# Substitutions in a minibinder against a DUF2795 domain-containing protein

The target was a DUF2795 domain-containing protein from Pararobbsia.

Target sequence: MSDHRDKRASRPAHSSASRGTRLPNPIEVQKALGGLAYPASKRALVECARARGAKHEIVSTLDQLPDGDYVGPAAISRAMGKLWH

Starting minibinder sequence: PSEEERRRIKELIMEGFRRRLEKLAEEAKSKREFERAYEQLVGATILIAIRILGLKEEEVEEFERELREYGREYFEEGERRVEERERRAR

Computed backbone of the complex, before any changes:
């Protein structure tokens, strides 16, 4: 299942304002965490992404998240949103 | 982008979310699978909104609430359909 229609229809205003705070591709993040059992620790997120061959950018972003357990994908997305502010 | 442009983009994001949610309901083979896929879709949609709308930190939680409220009837209908399909497959 793909978000390509939404990505094409919506240009990221964030990327034009700040290059260094750009969010990794949401589709790639979703794939990187596929099959993960929740709740999951930060370490489990990073290991899952590495095992699935995620780009270094994605692994690095997950590694920057606060330590603790994440109850589900939405919690991870909220935490990632805090990194880019 | 103008306020009107941001509102339009947000509407497209919500519409895309609805469409994918309905497709998940058609495809899931169990209630648990559907619920898991729904949560993944919510997470992905939040990231899309952050990237495209440039949501500020304080706006992300409100966006999630709006997204879940918008999707509630579709999620509940999807659960009913998947649960019925699961029963028939047993």
């Amino acid at each position: 299942m793909s978000d390509h229609r939404d990505k094409r229809a919506s240009r990221p205003a964030h990327s034009s304002a700040s290059r260094g705070t750009r969010l990794p591709n949401p589709i790639e993040v979703q794939k990187a965490l596929g099959g993960l059992a929740y709740p999951a620790s930060k370490r489990a997120l990073v290991e899952c992404a590495r095992a699935r061959g995620a780009k270094h950018e994605i692994v690095s972003t997950l590694d920057q998240l606060p330590d603790g357990d994440y109850v589900g994908p939405a919690a991870i997305s909220r935490a990632m949103g805090k990194l880019w502010h | 982008p103008s306020e009107e442009e941001r509102r339009r983009i947000k509407e497209l994001i919500m519409e895309g979310f609805r469409r994918r949610l309905e497709k998940l309901a058609e495809e899931a083979k169990s209630k648990r699978e559907f619920e898991r896929a729904y949560e993944q879709l919510v997470g992905a949609t939040i990231l899309i909104a952050i990237r495209i709308l440039g949501l500020k930190e304080e706006e992300v939680e409100e966006f999630e609430r709006e997204l879940r409220e918008y999707g509630r009837e579709y999620f509940e209908e999807g659960e009913r359909r998947v649960e019925e399909r699961e029963r028939r497959a047993r």

All structures and binding outcomes below were predicted from modeled interfaces, and none was measured.

## E27L and L47F

The first variant altered two binder residues: Glu27, which had no stable target contact, and Leu47 in helix 2, which lay against the target's Pro26, Val29, Ser77 and Met80. Predicted affinity fell sharply relative to the starting design, which remained the parent sequence, the best design so far. The binder shifted, and Phe47 met Pro24, Pro26 and Met80 but lost Val29 and Ser77. Leu27 made no lasting contact. The ring may have fitted poorly, although this pair alone could not assign the cause.

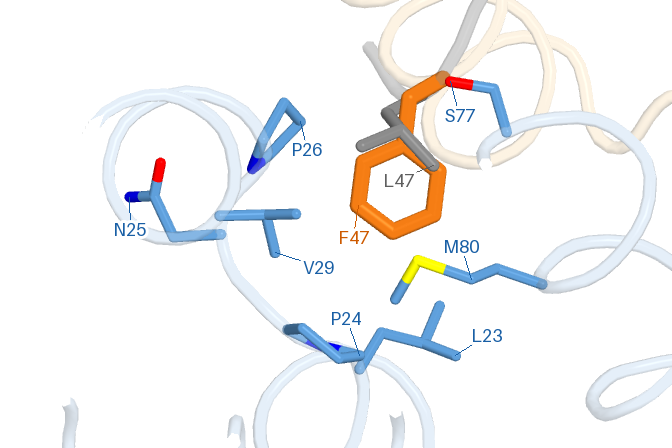
L47F is shown with the old side chain in gray, the new one in orange and target residues, including Pro24, Pro26, Val29 and Met80, in blue. Here and below, any dashes link polar atoms that lie close in one sampled model; the discussion ignores those that don't recur across predictions.

## L47F

The same substitution was then made alone, replacing the leucine that rested on the target's Pro26, Val29, Ser77 and Met80. The predicted effect was strongly negative, and no reliable binding arrangement emerged. Phenylalanine was thus sufficient for the loss, probably because a broad, rigid ring could not settle where leucine had.

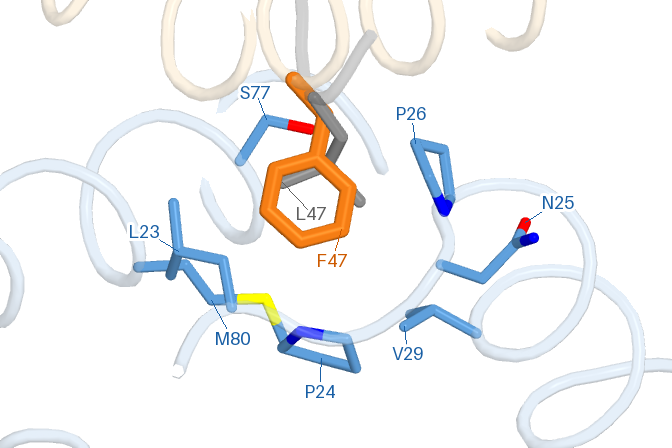
L47F is shown near the target's Pro26, Val29, Ser77 and Met80.

## Q40M and I46T

In binder helix 2, Gln40 only grazed the target's Gln30 and Pro73, whereas Ile46 sat against Ala74 and Ser77. Substituting both brought a large fall in predicted affinity, and the complex could not be modeled with confidence. The smaller, polar threonine may have weakened packing on the target helix, but its effect was not separated from that of Met40.

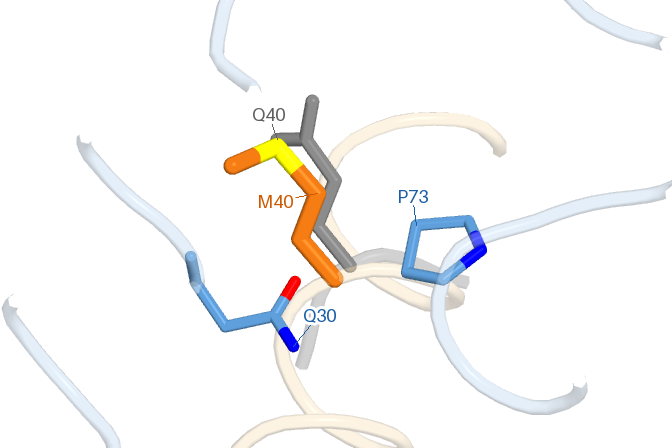
Q40M is shown beside the target's Gln30 and Pro73.

## L47Y

Tyrosine replaced binder Leu47 at its contact with the target's Pro26, Val29, Ser77 and Met80. Predicted affinity again fell steeply. In a shifted arrangement, Tyr47 touched Leu23, Pro24, Pro26, Val29 and Met80 and hydrogen-bonded to the Pro24 backbone, but left Ser77. As with phenylalanine, the ring appeared to displace the binder, and the added bond did not compensate.

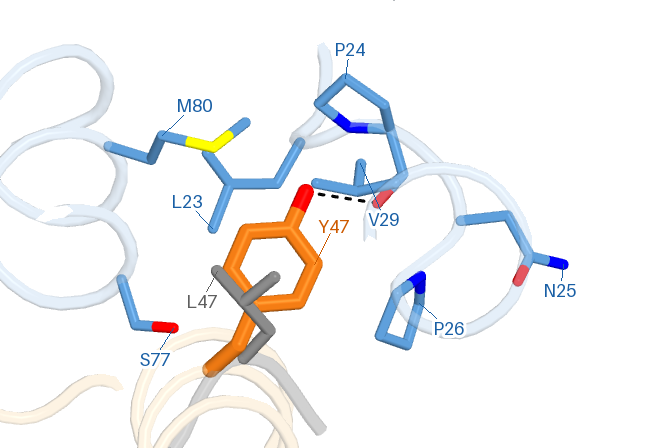
L47Y is shown among the target's Leu23, Pro24, Pro26, Val29 and Met80.

## E57I

Glu57, in binder helix 3, lay against the target's Lys82 and His85 and shared a backbone hydrogen bond with the latter. With isoleucine in its place, the predicted effect was strongly negative. Ile57 still touched both residues, but the hydrogen bond disappeared, as did the contact of binder Glu39 with target Pro73. Removing a negative charge beside Lys82 was a plausible cause.

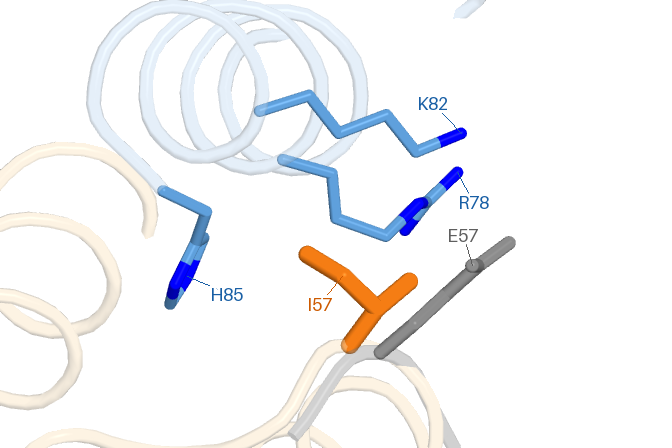
E57I is shown near the target's Arg78, Lys82 and His85, with the old binder superimposed on the new pose.

## A44W

Ala44, in binder helix 2, made only marginal contact with the target's Pro26, Gln30 and Ser77. Tryptophan left predicted affinity essentially unchanged, and the parent sequence was retained. Trp44 reached Val29, Gln30, Leu33 and Pro73, while the binder moved and its Glu39 lost Pro73. The site evidently admitted a larger side chain, although the movement may have offset the new packing.

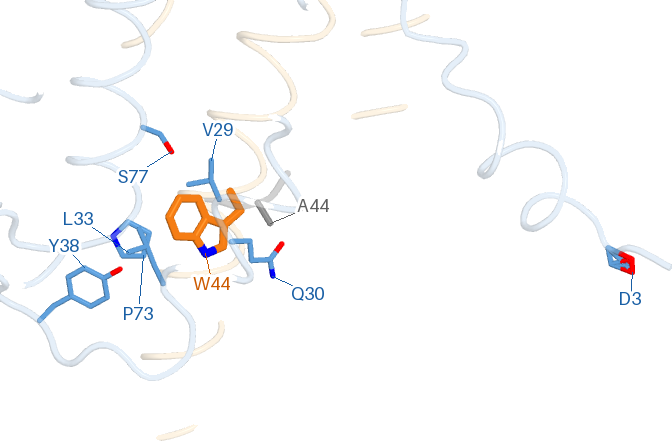
A44W is shown with the target's Val29, Gln30, Leu33 and Pro73.

## I46R

Arginine was substituted for binder Ile46, which lay on the target's Ala74 and Ser77. A steep fall in predicted affinity followed, and the binder could not be placed reliably. A long, charged side chain probably suited this compact contact poorly, especially with the target's positively charged Arg78 nearby.

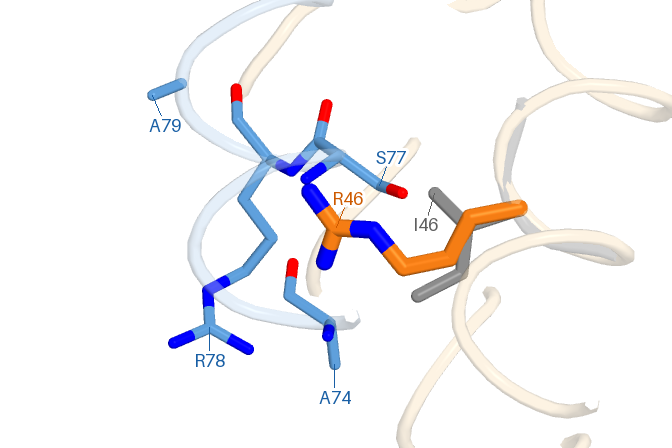
I46R is shown near the target's Ala74, Ser77 and Arg78, with the variant superimposed on the earlier design's pose.

## R51T and I52Q

Binder Arg51, in helix 2, rested on the target's Leu23 and Pro26, while its neighbor Ile52 had no persistent contact. The predicted effect of replacing both was negative. Thr51 kept only Leu23, and Gln52 did not engage the target. Elsewhere, binder Leu47 lost Val29 and binder Gln40 gained Gln30. Threonine may have been too short to cover this nonpolar patch, though Gln52 could also have contributed.

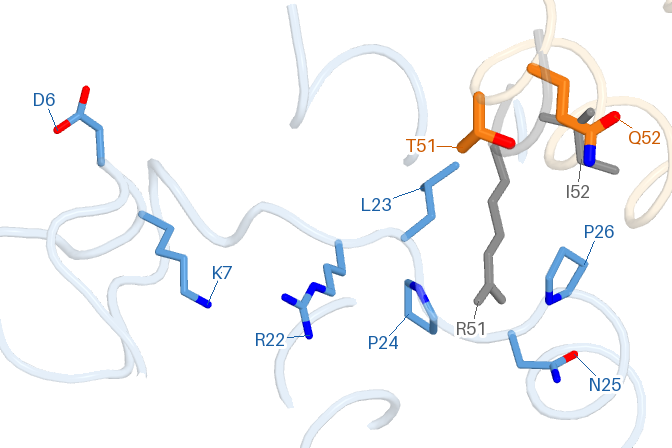
R51T and I52Q are shown near the target's Leu23, Pro24 and Pro26.

## K23R

Lys23, in binder helix 1, had no sustained contact with the target. Exchanging it for arginine was predicted to be neutral, and the substitution was not kept. Arg23 likewise stayed clear, consistent with a charge-preserving change outside the interface.

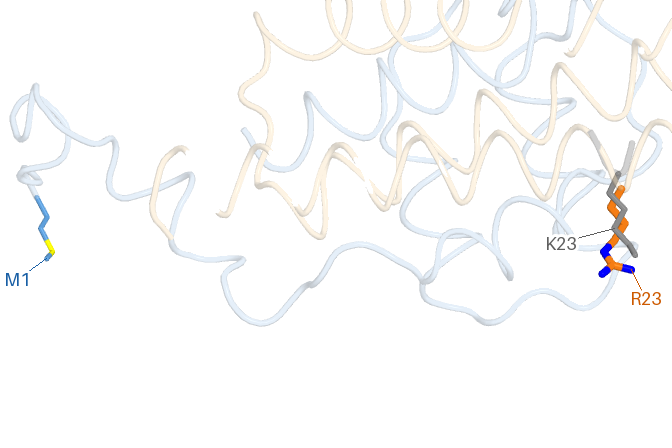
K23R is shown with the target's Met1.

## I48M and V60S

Ile48 in binder helix 2 touched the target's Pro26, and Val60 in helix 3 lay against its Arg78. Predicted affinity rose when both were substituted, and this variant became the parent sequence. Met48 stayed on Pro26, whereas Ser60 only brushed Arg78. Binder Arg51 exchanged its Pro26 contact for a hydrogen bond to the Pro24 backbone, and binder Lys56 reached His85. Flexible methionine may have eased packing around the proline, but neither substitution could be credited alone.

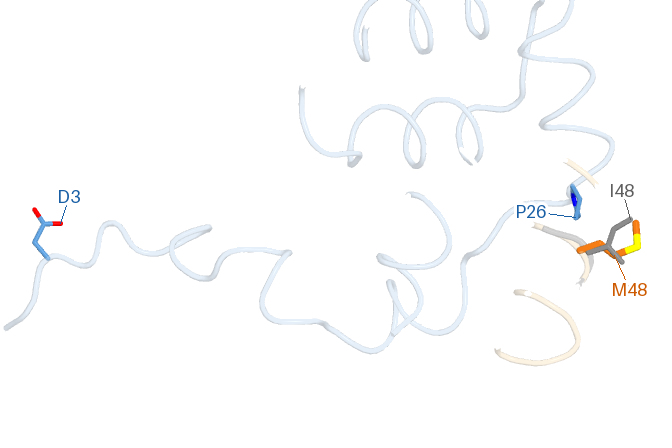
I48M is shown with the target's Pro26 and Asp3.

## Q40R

In the new parent sequence, binder Gln40 lay against the target's Gln30. Arginine made no appreciable difference to predicted affinity and was not adopted. Arg40 touched Gln30 and Gly34, and binder Met48 gained Ile27, but the Arg51 hydrogen bond and the Lys56 contact just acquired were lost. These gains and losses may have canceled.

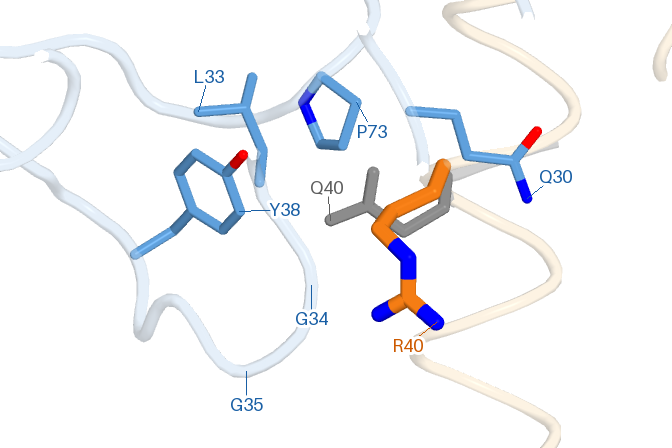
Q40R is shown near the target's Gln30 and Gly34.

## K31A and R51I

This variant replaced binder Lys31, which had no stable target contact, and Arg51, then hydrogen-bonded to the backbone of the target's Pro24. The predicted effect was positive, and both substitutions entered the parent sequence. Ile51 nestled against Leu23, Pro26 and Trp84, while Ala31 remained away from the target. Binder Leu47 and Ile50 also gained Trp84, although Leu47 lost Leu23 and Lys56 lost His85. A hydrophobic cluster around the tryptophan was the likeliest explanation, but R51I was not tested alone.

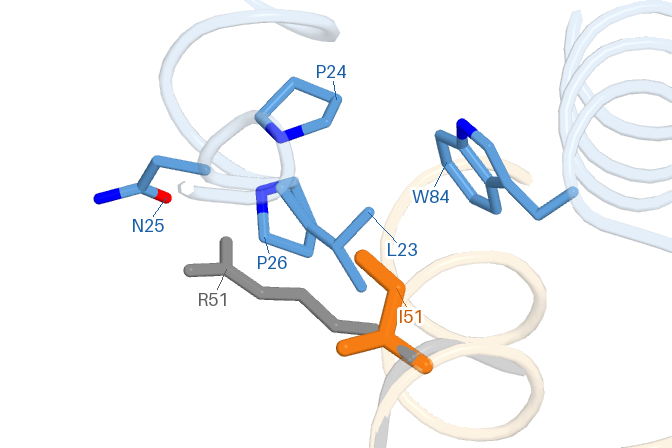
R51I is shown among the target's Leu23, Pro24, Pro26 and Trp84.

## I51F

Phenylalanine next replaced binder Ile51, which bridged the target's Leu23, Pro26 and Trp84. Predicted affinity fell markedly. Phe51 retained only Leu23, and binder Ile50 also lost Trp84. Hydrophobicity alone was apparently insufficient, since the ring seemed too bulky to preserve the cluster.

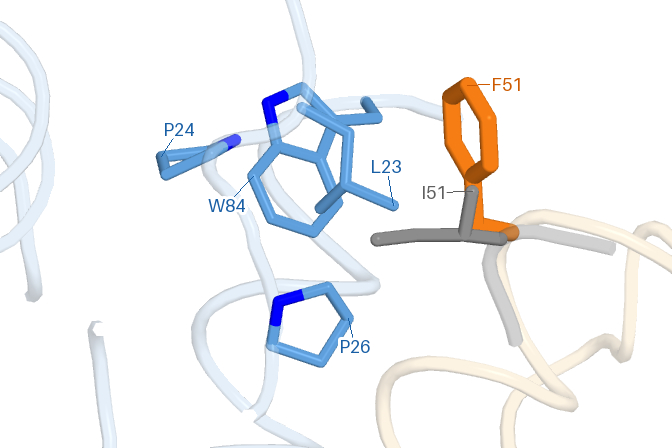
I51F is shown near the target's Leu23, Pro26 and Trp84.

## L47M

Binder Leu47 now touched the target's Pro26, Val29, Ser77, Met80 and Trp84. With methionine there, predicted affinity held roughly level, and the parent sequence kept leucine. Met47 preserved these contacts except Met80, while binder Met48 gained Ile27. A flexible, nonpolar chain of similar size could apparently adapt where the aromatic rings could not.

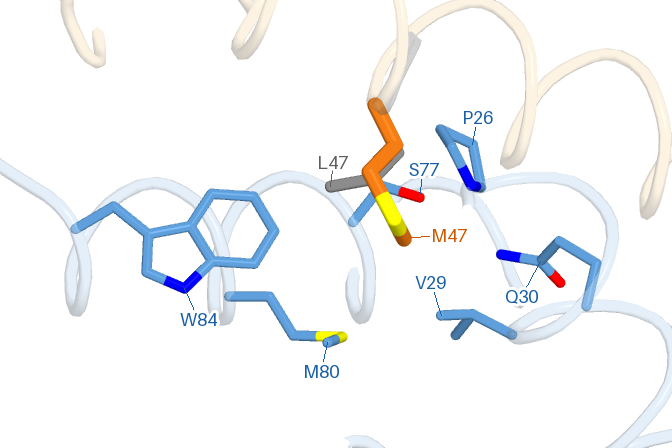
L47M is shown with the target's Pro26, Val29, Ser77, Met80 and Trp84.

## A44I

Isoleucine was substituted for binder Ala44, which in this parent sequence touched the target's Gln30. The predicted effect was negligible, so the substitution was set aside. Ile44 extended to Pro26 and Ile27 as well as Gln30, but binder Glu39 lost Pro73 and binder Gln40 lost Gln30. As with tryptophan, broader contact did not by itself bring a gain.

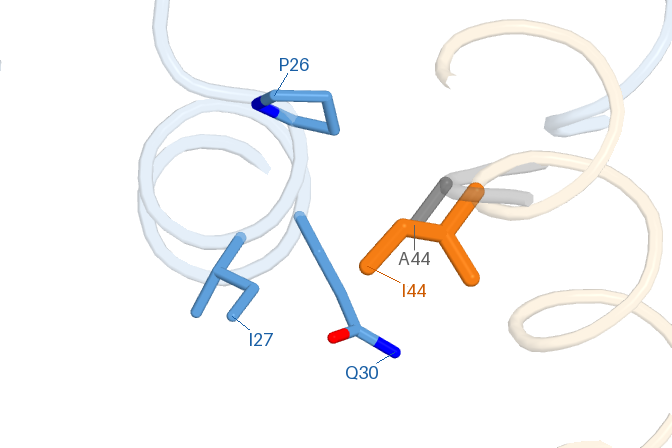
A44I is shown beside the target's Pro26, Ile27 and Gln30.

## L47T and E61P

Two binder residues were changed: Leu47, set against the target's Pro26, Val29, Ser77, Met80 and Trp84, and Glu61 in helix 3, which only skimmed Arg78. Together the substitutions produced a large fall in predicted affinity. Thr47 kept Pro26 and Trp84 and hydrogen-bonded to Ser77 but lost Val29 and Met80, and Pro61 made no stable contact. New contacts elsewhere, including a hydrogen bond from binder Ser60 to Arg78, did not compensate. Threonine may have underfilled its site, proline may have distorted the helix, or both.

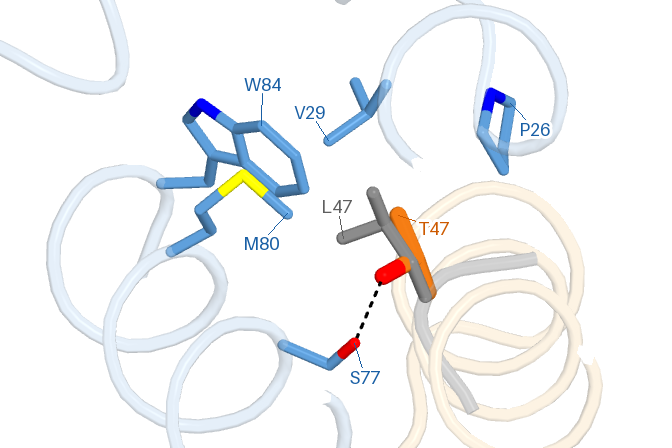
L47T is shown with the target's Pro26, Val29, Ser77, Met80 and Trp84.

## I46F and L47T

This variant replaced binder Ile46, on the target's Ala74 and Ser77, together with Leu47, on the adjoining surface around Pro26, Val29, Met80 and Trp84. The predicted effect was strongly negative, and no dependable model of the complex resulted. Enlarging one central side chain while shrinking the next probably spoiled the fit of helix 2, though their separate effects were unresolved.

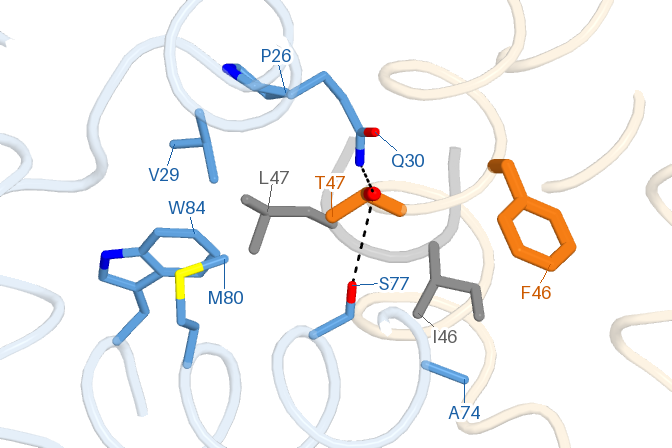
I46F and L47T are shown near the target's Pro26, Val29, Ala74, Ser77, Met80 and Trp84.

## A44L

Leucine replaced binder Ala44 at its contact with the target's Gln30. Predicted affinity rose, and the substitution was carried forward. Leu44 lay against Pro26, Ile27 and Gln30, while binder Glu39 lost Pro73 and binder Gln40 lost Gln30. These changes matched those seen with isoleucine, so the contacts did not explain the difference. Leucine's branching farther from the backbone, and its greater preference for helices, may have helped.

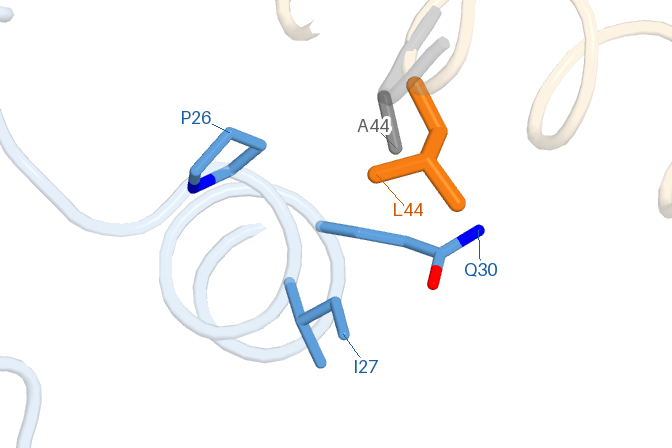
A44L is shown beside the target's Pro26, Ile27 and Gln30.

## The final design and the target's preferences

The A44L variant was the best design overall, carrying K31A, A44L, I48M, R51I and V60S. Its interface was modeled with confidence, and its predicted affinity was far above that of the starting design.

Final minibinder sequence: PSEEERRRIKELIMEGFRRRLEKLAEEAKSAREFERAYEQLVGLTILMAIIILGLKEEESEEFERELREYGREYFEEGERRVEERERRAR

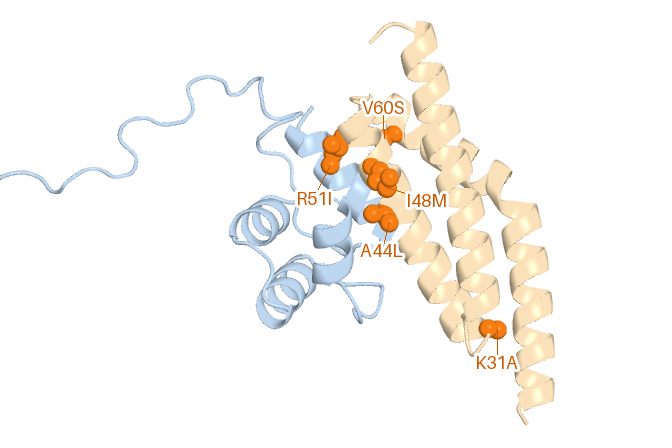
The final complex is shown with the target in pale blue, the binder in pale orange and side chains that differ from the start as orange spheres.

The predictions favored medium-sized, nonaromatic hydrophobic side chains along binder helix 2. At the center, position 47 suited leucine or methionine against the target's Pro26, Val29, Ser77 and Trp84, with leucine also reaching Met80. Beside it, Ile46 covered Ala74 and Ser77, and the backbone of Gly43 hydrogen-bonded to Ser77. Leucine was the preferred residue tested at position 44, facing Pro26, Ile27 and Gln30. Ile51 joined Leu23, Pro26 and Trp84, supported by Ile50 on Gly81 and Trp84 and by Met48 on Pro26, although Ile51 and Met48 each arrived with a second substitution.

On helix 3, the models supported acidic residues opposite the target's basic ones: binder Glu57 and Glu64 formed salt bridges with Lys82 and Arg78, respectively, though only Glu57 was probed by substitution.

The predictions disfavored aromatic rings at binder positions 47 and 51, arginine at 46 and isoleucine in place of Glu57. Threonine at 46, 47 or 51, phenylalanine at 46 and proline at 61 also accompanied losses, but only in paired substitutions. Overall, they favored side chains shaped to the nonpolar surface around the target's Pro26 and Trp84 over added bulk or an extra hydrogen bond.